# Binding a Patch Where Greasy Side Chains Meet Open Strand Backbone

The target is a DUF7053 domain-containing protein from Candolleomyces, possibly only one domain of it. The site poses a mixed chemical problem. Leucine, isoleucine, valine, proline and aromatic side chains offer apolar surface, while nearby strands expose backbone polar groups that need hydrogen-bonding partners. A binder must satisfy both. The one studied here is a 90-residue minibinder that meets the target with two helices. Every structure and binding effect below is a model's prediction, not a laboratory finding.

Target sequence: MPAFTTSREFKHEKTIPASREEVIALLQDPQELCSLGPLFKSLVKDEKEEHTYWITDRLPIFGPIEGSTTFKAKLLPRSDGVTTDVSAALGTKLKTKYWVEGKTDGSCIVKENTVVEAPFVTMPYVFATMSKAHITVMENMAKRWGKAEQS

Starting binder sequence: NKKKKPKKPLTPEEKEELIYAAYSLIGAIKYVGFELVRLYASLPKKKANANADDEDDEEEVKEEELKFHNALQIYLALIQPLIDVVELLQ

Here is the predicted structure of the unmutated complex.
């Protein structure tokens, strides 16, 4: 039982200029989905467990010096999207549900709910880092289909 | 990016947020430092083990080394955000 672990919830949504089916297909392609991450470096499928991948992200350290972290993720397709279950460093866990709702004009809304579990002392850093990255994922998703919006 | 904006007085609310961020980062750095010591001390000695072709033992060693590697990377990465916050407070 981690006595220091706390939990926070992140909710986000974005209109995507693509059909519901196109976006679900992207969400269910691990390479395509993970490549939308701003720090994504590589994805390697686990040899033993189904739906399980090793993801390496770049990590800025000092100026031009970058490190990296590698973590295990399970990406489970759903009829309406995908669930991701990430075991990150230092006792951090992220469980994300993405789902897609179609709109009558042929576009869709992608919705996200992420529950972050992390030690209390690291949670502010983890949550800020995760939320920025996930907002960027949605922005990159919208850009995949050209002009996201003209307002 | 080398150009700096003219220094602007912080509102009391902005200053309080930056002070809180600095304390939070210091706490995180201390915690990760303690975890690094623990992870280092618990690294398996199985590298010197003469296990031949035992994938479970080899996988366990790689996972523990990965935990240590990731923790070290995060420890180092936390330093720059702290410096940035301190510079904004000065």
């Amino acid at each position: 039982m981690p006595a220091f672990t706390t939990s926070r919830e992140f909710k986000h949504e974005k209109t995507i200029p693509a059909s519901r089916e196109e976006v679900i297909a992207l969400l269910q392609d691990p390479q395509e989905l993970c490549s939308l991450g701003p720090l994504f470096k590589s994805l390697v499928k686990d040899e033993k467990e189904e739906h399980t991948y090793w993801i390496t992200d770049r990590l800025p350290i000092f100026g031009p010096i970058e490190g990296s972290t590698t973590f295990k993720a399970k990406l489970l397709p759903r009829s309406d999207g995908v669930t991701t279950d990430v075991s990150a460093a230092l006792g951090t866990k992220l469980k994300t549900k993405y789902w897609v709702e179609g709109k009558t004009d042929g576009s869709c809304i992608v919705k996200e709910n992420t529950v972050v579990e992390a030690p209390f002392v690291t949670m502010p850093y983890v949550f800020a880092t995760m939320s920025k990255a996930h907002i960027t994922v949605m922005e990159n998703m919208a850009k995949r289909w050209g002009k996201a919006e003209q307002s | 990016n080398k150009k700096k904006k003219p220094k602007k007085p912080l509102t009391p609310e902005e200053k309080e947020e930056l002070i809180y961020a600095a304390y939070s980062l210091i706490g995180a750095i201390k915690y990760v430092g303690f975890e690094l010591v623990r992870l280092y001390a618990s690294l398996p000695k199985k590298k010197a083990n003469a296990n031949a072709d035992d994938e479970d033992d080899e996988e366990e060693v790689k996972e523990e080394e990965l935990k240590f590697h990731n923790a070290l990377q995060i420890y180092l990465a936390l330093i720059q955000p702290l410096i940035d916050v301190v510079e904004l407070l000065q």

In the starting design, helix 1 lays Ala28, Tyr31, Val32 and Glu35 against the target's Leu90, Pro119, Val121 and Thr122. Helix 2 crosses the strands: Leu66, Ala71, Ile74, Leu76, Ala77, Leu78 and Ile79 make mostly apolar contacts, and His69, Asn70 and Gln73 hydrogen-bond to target backbone. The start is the first "best design so far".

## 1. Val32→Met + His69→Ser + Ile79→Met + Gln80→Val

Val32 touched the target's Leu90, His69 hydrogen-bonded to the backbone of Ser68, and Ile79 sat against Phe62. Gln80 only grazed Ile61 and Phe62.

The variant was far inferior by the score, so the start remained the best design so far. Met32 still reached Leu90 and Val80 gained Phe62, but Ser69 lost its hydrogen bond and Met79 nearly lost Phe62. The shorter serine probably could not replace histidine's polar contact, though the four mutations cannot be separated.

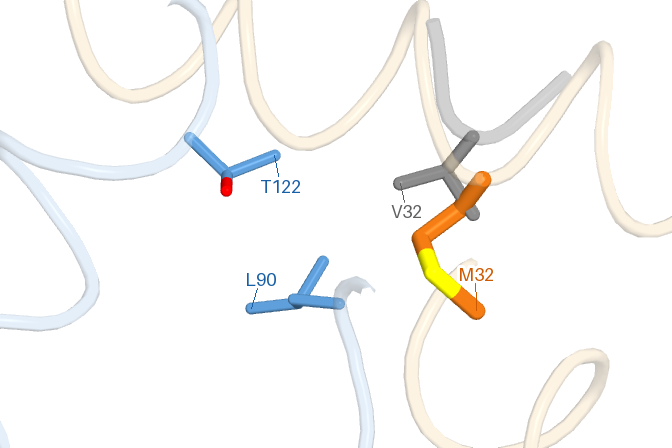
Val32→Met in the binder, new side chain orange and old one gray, near the target's Leu90 and Thr122 in blue. Only one of the repeated predictions is pictured each time, with dashes for its possible hydrogen bonds; the description keeps to bonds found in a majority of the models.

## 2. Asn70→Ser + Gln73→Thr

Both residues sit on helix 2. Asn70 touched the target's Thr69 and hydrogen-bonded to the backbone of Thr70; Gln73 touched Gly67 and hydrogen-bonded to the backbone of Ser68.

The pair came out behind in the prediction, and the start was kept. Yet both backbone hydrogen bonds survived, and Thr73 even added contacts with Leu59, Ser68 and Thr69. Binder Leu66 lost its contact with Trp54, but the contacts do not clearly explain the result.

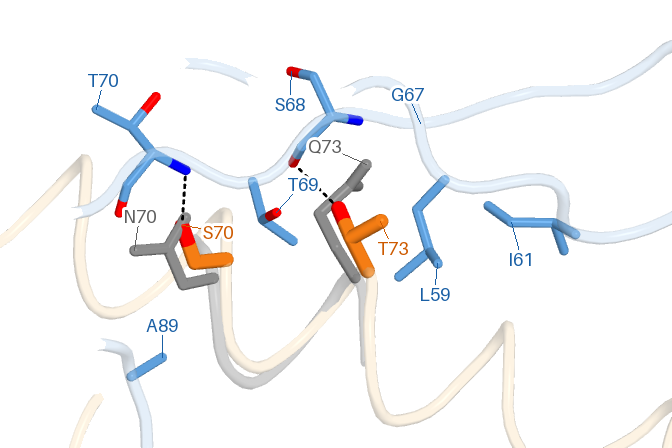
Gln73→Thr and Asn70→Ser in the binder, with the target's Leu59, Ile61, Gly67, Ser68, Thr69, Thr70 and Ala89.

## 3. Tyr31→Met + Val32→Thr + Asp56→Trp + Asn70→His

Tyr31 lay against the target's Pro119, Val121 and Thr122, and Val32 against Leu90. Asp56 made no lasting contact, while Asn70 served Thr69 and the backbone of Thr70.

Computed binding went down sharply, leaving the start in place. The model could not place this variant reliably, so no new contacts can be read. Losing an aromatic ring and an apolar side chain from helix 1 may have weakened its grip, but the other two mutations could also be to blame.

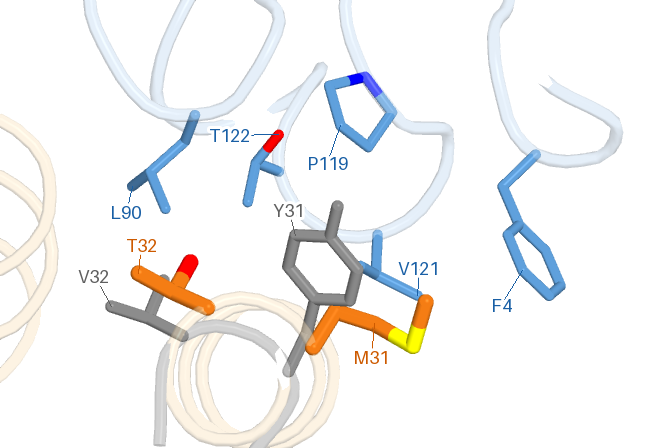
Tyr31→Met and Val32→Thr, laid onto the earlier design's pose, with the target's Phe4, Leu90, Pro119, Val121 and Thr122.

## 4. Ala71→Pro + Ile74→Gln

Ala71 and Ile74, one turn apart on helix 2, both touched the target's Leu90.

This pair was predicted to weaken binding greatly, and the start stood. Again the model gave no dependable placement. Proline tends to disrupt a helix interior, and glutamine is a polar replacement for an apolar contact; either could plausibly contribute.

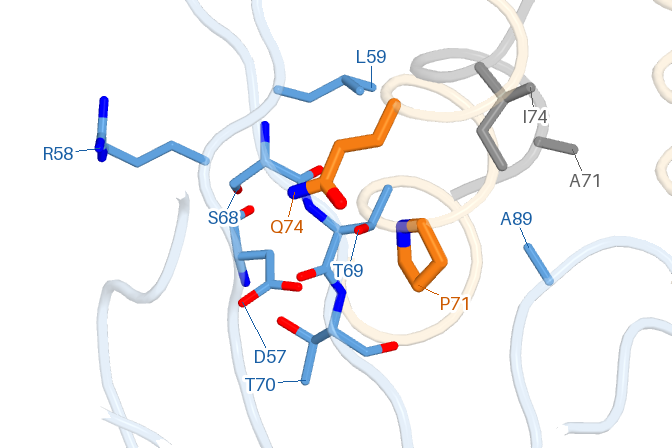
Ile74→Gln and Ala71→Pro, laid onto the earlier design's pose, with the target's Asp57, Arg58, Leu59, Ser68, Thr69, Thr70 and Ala89.

## 5. Ala28→Leu + Val32→Ala + Glu55→Gln + Ile79→Leu

Ala28 touched the target's Thr122, Val32 touched Leu90, and Ile79 touched Phe62. Glu55 had no settled contact.

The modelled interaction got weaker, and the start was retained. Leu28 added Tyr125 and Leu79 kept Phe62, but Ala32 hardly met Leu90, which Ala71 and Ile74 also lost. A likely reason is that alanine is too small to fill valine's place, outweighing the gain at position 28.

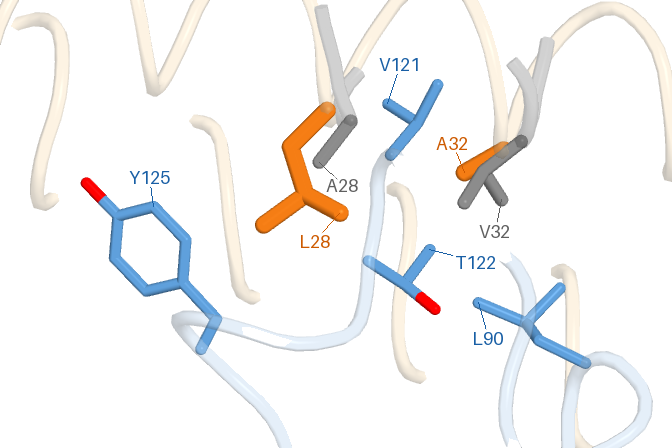
Ala28→Leu and Val32→Ala in the binder, with the target's Leu90, Val121, Thr122 and Tyr125.

## 6. Glu59→Gln + Leu66→Asn + Ala71→Gly + Leu78→Ile

On helix 2, Glu59 formed a salt bridge with the target's Lys48, Leu66 covered Trp54 and Thr70, Ala71 met Leu90, and Leu78 met Tyr125.

The combination was much inferior by the score; the start stayed the reference. Gln59 lost the salt bridge, and Asn66 exchanged its apolar contacts for a hydrogen bond to the backbone of Thr70. Gly71 made only slight contact, while Ile78 held Tyr125. Lost apolar surface may explain part of the drop.

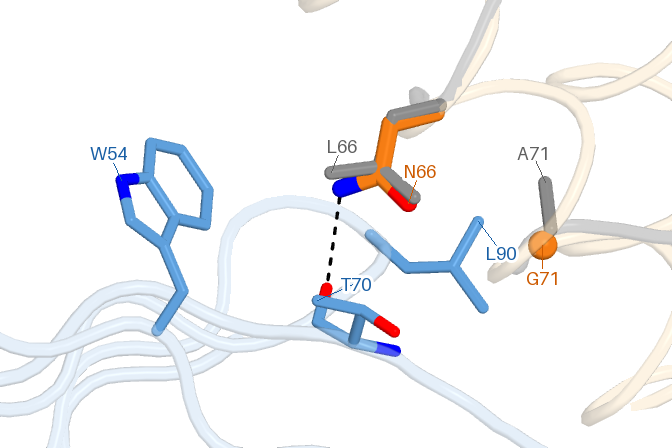
Leu66→Asn and Ala71→Gly in the binder, with the target's Trp54, Thr70 and Leu90.

## 7. Val32→Lys + Glu35→Ile

Val32 and Glu35, neighbors on the same face of helix 1, both touched the target's Leu90.

Computed binding fell steeply, and the start was kept. No trustworthy placement emerged. Lysine's charge probably suits the apolar surroundings of position 32 poorly; the effect of Ile35 cannot be isolated.

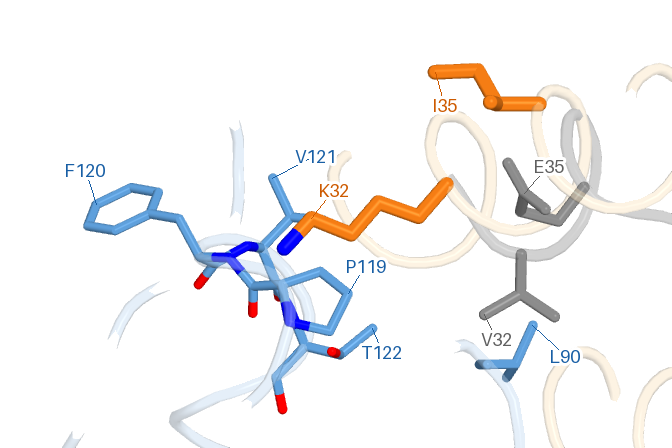
Val32→Lys and Glu35→Ile, laid onto the earlier design's pose, with the target's Leu90, Pro119, Phe120, Val121 and Thr122.

## 8. Tyr31→Trp + Lys67→Glu + Gln80→Gly + Pro81→Arg

Tyr31 touched the target's Pro119, Val121 and Thr122. On helix 2, Lys67 and Pro81 had no settled contacts, and Gln80 only brushed Ile61 and Phe62.

This variant came out ahead in the prediction and became the best design so far, carrying all four mutations forward. Trp31 kept the old contacts, added Ala3 and Leu90, and hydrogen-bonded to the backbone of Met1. Glu67 reached Ala89 and the backbone of Leu90, and Arg81 reached Tyr125. Tryptophan's larger aromatic surface probably helped, but the gain belongs to the group.

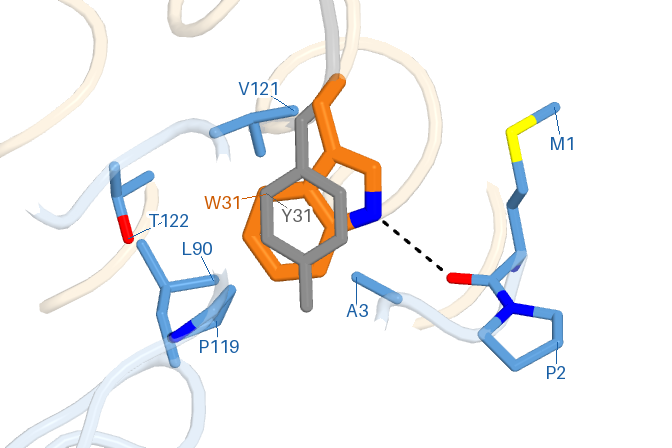
Tyr31→Trp in the binder, with the target's Met1, Pro2, Ala3, Leu90, Pro119, Val121 and Thr122.

## 9. Ala21→Trp + Pro44→Lys

Both positions lie on helix 1, and neither residue had a settled target contact.

The modelled interaction got stronger, so both mutations joined the best design so far. Trp21 now rested on the target's Pro124, while Lys44 still touched nothing. Arg81 gained hydrogen bonds to the backbone of Pro60 and Ile61, although Glu59 lost its salt bridge with Lys48. The new apolar contact at Trp21 is a reasonable, though unisolated, explanation.

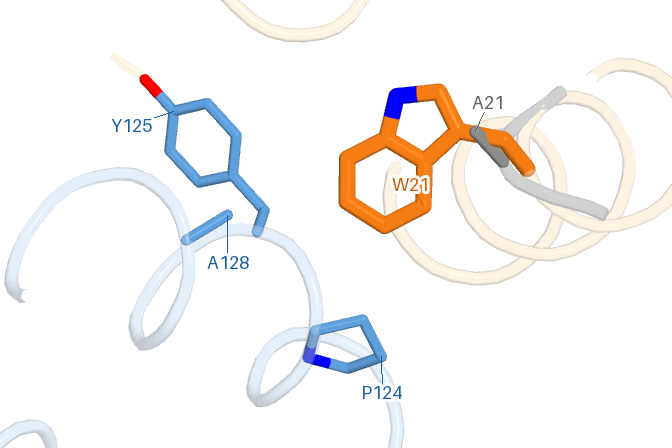
Ala21→Trp in the binder, with the target's Pro124, Tyr125 and Ala128.

## 10. Leu66→Phe + Ala77→Val

Leu66 covered the target's Trp54 and Thr70, and Ala77 touched Leu59.

The pair was predicted to weaken binding strongly, and the best design so far was unchanged. Phe66 kept both contacts, and Val77 added Ile61 and Tyr125. Since contacts grew, they do not explain the loss; the added bulk may fit poorly.

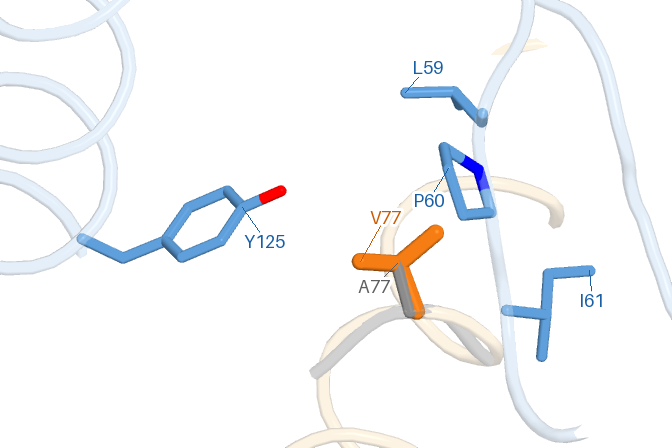
Ala77→Val in the binder, with the target's Leu59, Pro60, Ile61 and Tyr125.

## 11. Glu35→Gln + Leu66→Ile

Glu35 touched the target's Leu90, and Leu66 touched Trp54 and Thr70.

Computed binding was essentially level, and the best design so far stayed. Gln35 held Leu90; Ile66 kept Thr70 but not Trp54. The Glu59–Lys48 salt bridge returned without a visible benefit. Isoleucine's similar size and apolar character may account for the tolerance at position 66.

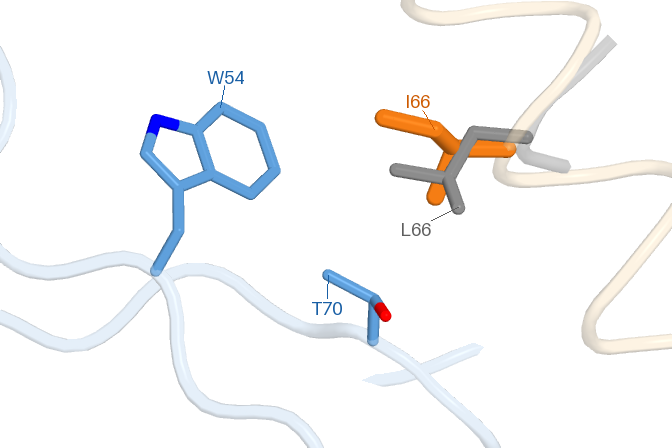
Leu66→Ile in the binder, with the target's Trp54 and Thr70.

## 12. Trp21→Gln + Trp31→Tyr + Glu67→Lys + Asn70→Gln

Trp21 touched the target's Pro124, and Trp31 spanned Ala3, Leu90, Pro119, Val121 and Thr122. Glu67 met Ala89 and the backbone of Leu90; Asn70 met Thr69, Ala89 and the backbone of Thr70.

The variant fell far behind in the prediction and was not adopted. Gln21 and Lys67 lost their contacts, Tyr31 lost Leu90, and Gln70 kept only its hydrogen bond. His69 and Arg81 also lost backbone hydrogen bonds. Reduced aromatic surface is a plausible cause among several.

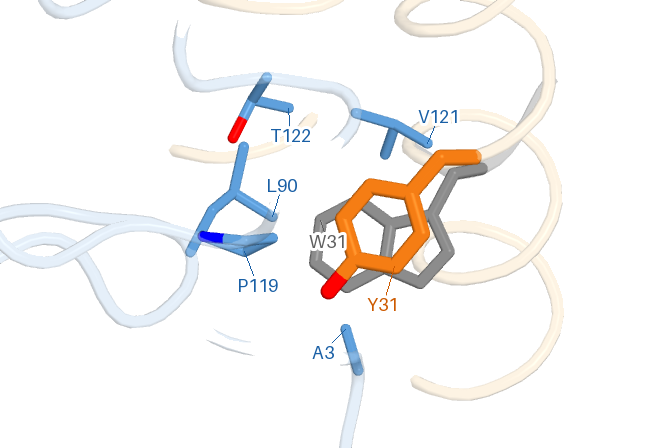
Trp31→Tyr in the binder, with the target's Ala3, Leu90, Pro119, Val121 and Thr122.

## 13. Leu39→Ile + Gln73→Thr

Leu39, on helix 1, had no settled contact. Gln73 touched the target's Gly67 and hydrogen-bonded to the backbone of Ser68.

The score was about equal, so the best design so far remained. Ile39 brushed Leu90. Thr73 lost the hydrogen bond but touched Leu59, Gly67 and Thr69, a trade that may have balanced out.

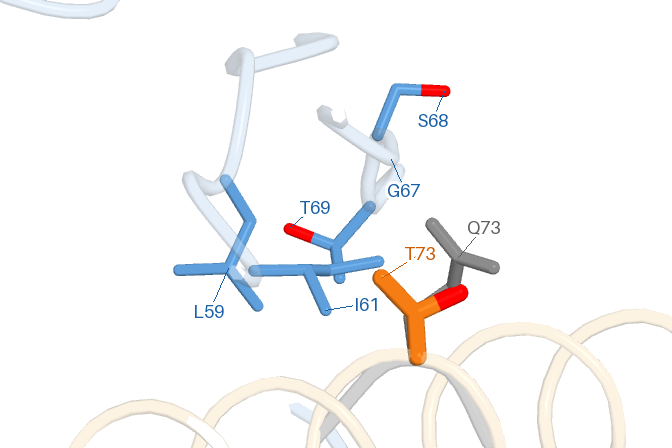
Gln73→Thr in the binder, with the target's Leu59, Ile61, Gly67, Ser68 and Thr69.

## 14. Leu66→Ile + Asn70→Ser + Gln73→Asn + Glu87→Asp

The first three residues held the target's Trp54 and Thr70, Thr69 with Ala89, and Gly67, with Asn70 and Gln73 also bonding to strand backbone. Glu87 only skimmed Phe62.

The prediction showed no real change, and the best design so far stood. Ile66 kept its contacts, and Ser70 and Asn73 kept their backbone hydrogen bonds, though Ser70 lost Ala89. Preserved polar pairing probably explains the tolerance.

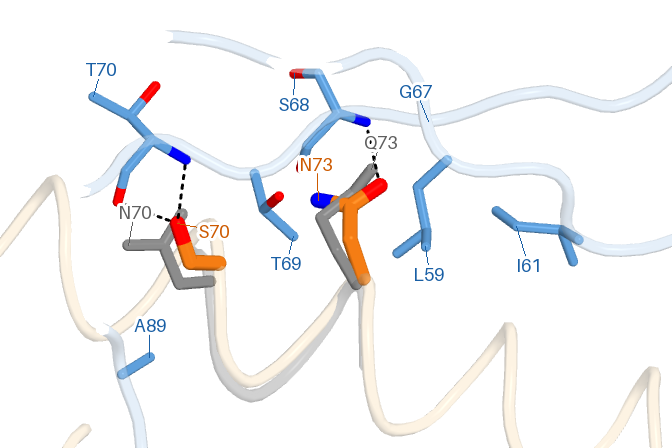
Gln73→Asn and Asn70→Ser in the binder, with the target's Leu59, Ile61, Gly67, Ser68, Thr69, Thr70 and Ala89.

## 15. Lys2→Arg + Leu66→Ile

Lys2, in a loop, touched nothing; Leu66 covered the target's Trp54 and Thr70.

Predicted binding was practically unchanged, and the best design so far was kept. Arg2 remained free of the target, and Ile66 held Trp54 but not Thr70. Both mutations conserve chemical character, which fits the flat result.

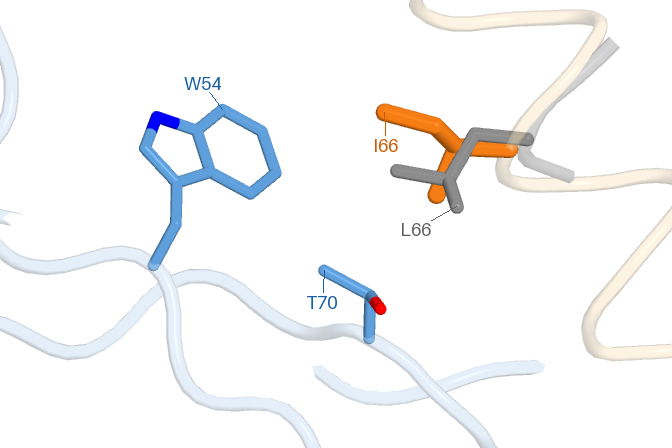
Leu66→Ile in the binder, with the target's Trp54 and Thr70.

## 16. Ser24→Asp + Glu35→Ser + Ile74→Leu + Arg81→Ser

Ser24 grazed the target's Val121 and Pro124, while Glu35 and Ile74 touched Leu90. Arg81 met Tyr125 and the backbone of Pro60 and Ile61.

The variant scored much the same, leaving the best design so far in place. Asp24 settled against Pro124, Ser35 kept Leu90, and Leu74 moved to Tyr125. Ser81 lost its hydrogen bonds, so those bonds may contribute little, unless another mutation compensated.

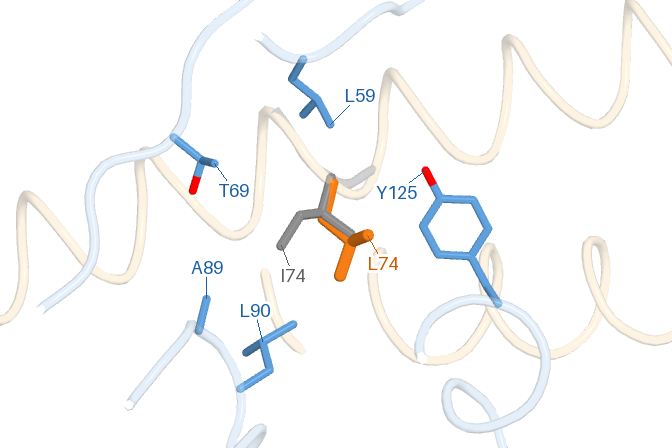
Ile74→Leu in the binder, with the target's Leu59, Thr69, Ala89, Leu90 and Tyr125.

## 17. Ala28→Leu + Leu66→His + Leu76→Asn + Glu87→Lys

Ala28 touched the target's Thr122, Leu66 touched Trp54 and Thr70, and Leu76 touched Ile61. Glu87 skimmed Phe62.

Computed binding dropped heavily, and the mutations were rejected. Leu28 added Tyr125, and the other three kept their contacts, but Trp21 lost Pro124, and Glu67 and Arg81 lost backbone hydrogen bonds. Polar side chains at two apolar positions may be a poor match.

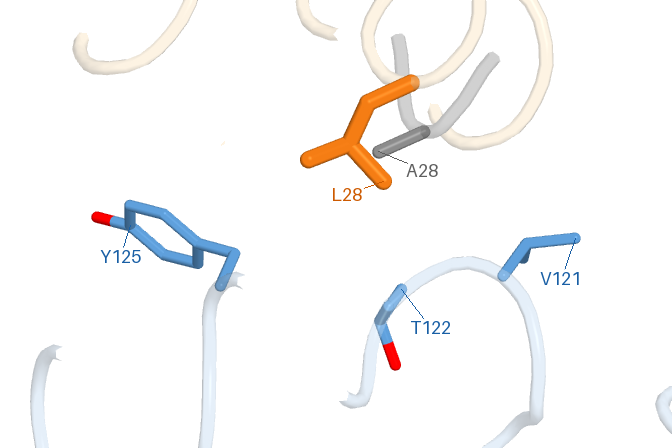
Ala28→Leu in the binder, with the target's Val121, Thr122 and Tyr125.

## The final design

The overall best was the design from trial 9, predicted to bind far better than the start. It carries Ala21→Trp, Tyr31→Trp, Pro44→Lys, Lys67→Glu, Gln80→Gly and Pro81→Arg.

Final binder sequence: NKKKKPKKPLTPEEKEELIYWAYSLIGAIKWVGFELVRLYASLKKKKANANADDEDDEEEVKEEELEFHNALQIYLALIGRLIDVVELLQ

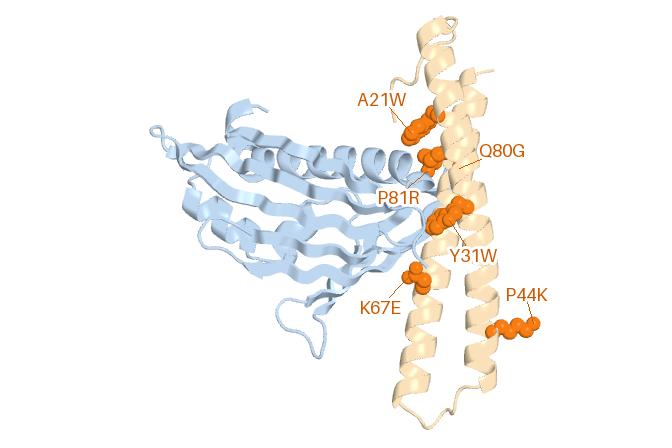
The whole final complex, target pale blue and binder pale orange, with side chains that differ from the start as orange spheres.

## What this target wants from a binder

The predictions favor broad aromatic side chains on helix 1: tryptophan at 31, spanning the target's Leu90, Pro119, Val121 and Thr122, and tryptophan at 21, against Pro124. Between them, Ala28 is best left small, since leucine gained contacts but appeared only in losing combinations. Position 32 favors valine; methionine, threonine, alanine and lysine all came with losses, though never alone. Position 35 is more forgiving, with glutamine and serine both tolerated.

On helix 2, position 66 favors leucine or isoleucine over asparagine, histidine or phenylalanine. Ala71 and Ala77 are best kept, and position 74 accepts isoleucine or leucine. Glutamate at 67 appeared in a gain and lysine in a loss, which favors glutamate without proving its role. Small polar residues at 70 and 73 can serve the strand backbone, but changing both gave mixed results in different backgrounds.

What to avoid, as far as these combined trials can show, is charge at position 32, proline within helix 2, and polar replacements at its apolar contacts. Counting contacts is not enough either: several variants gained them and still fell behind, and regaining the salt bridge to Lys48 brought no predicted advantage.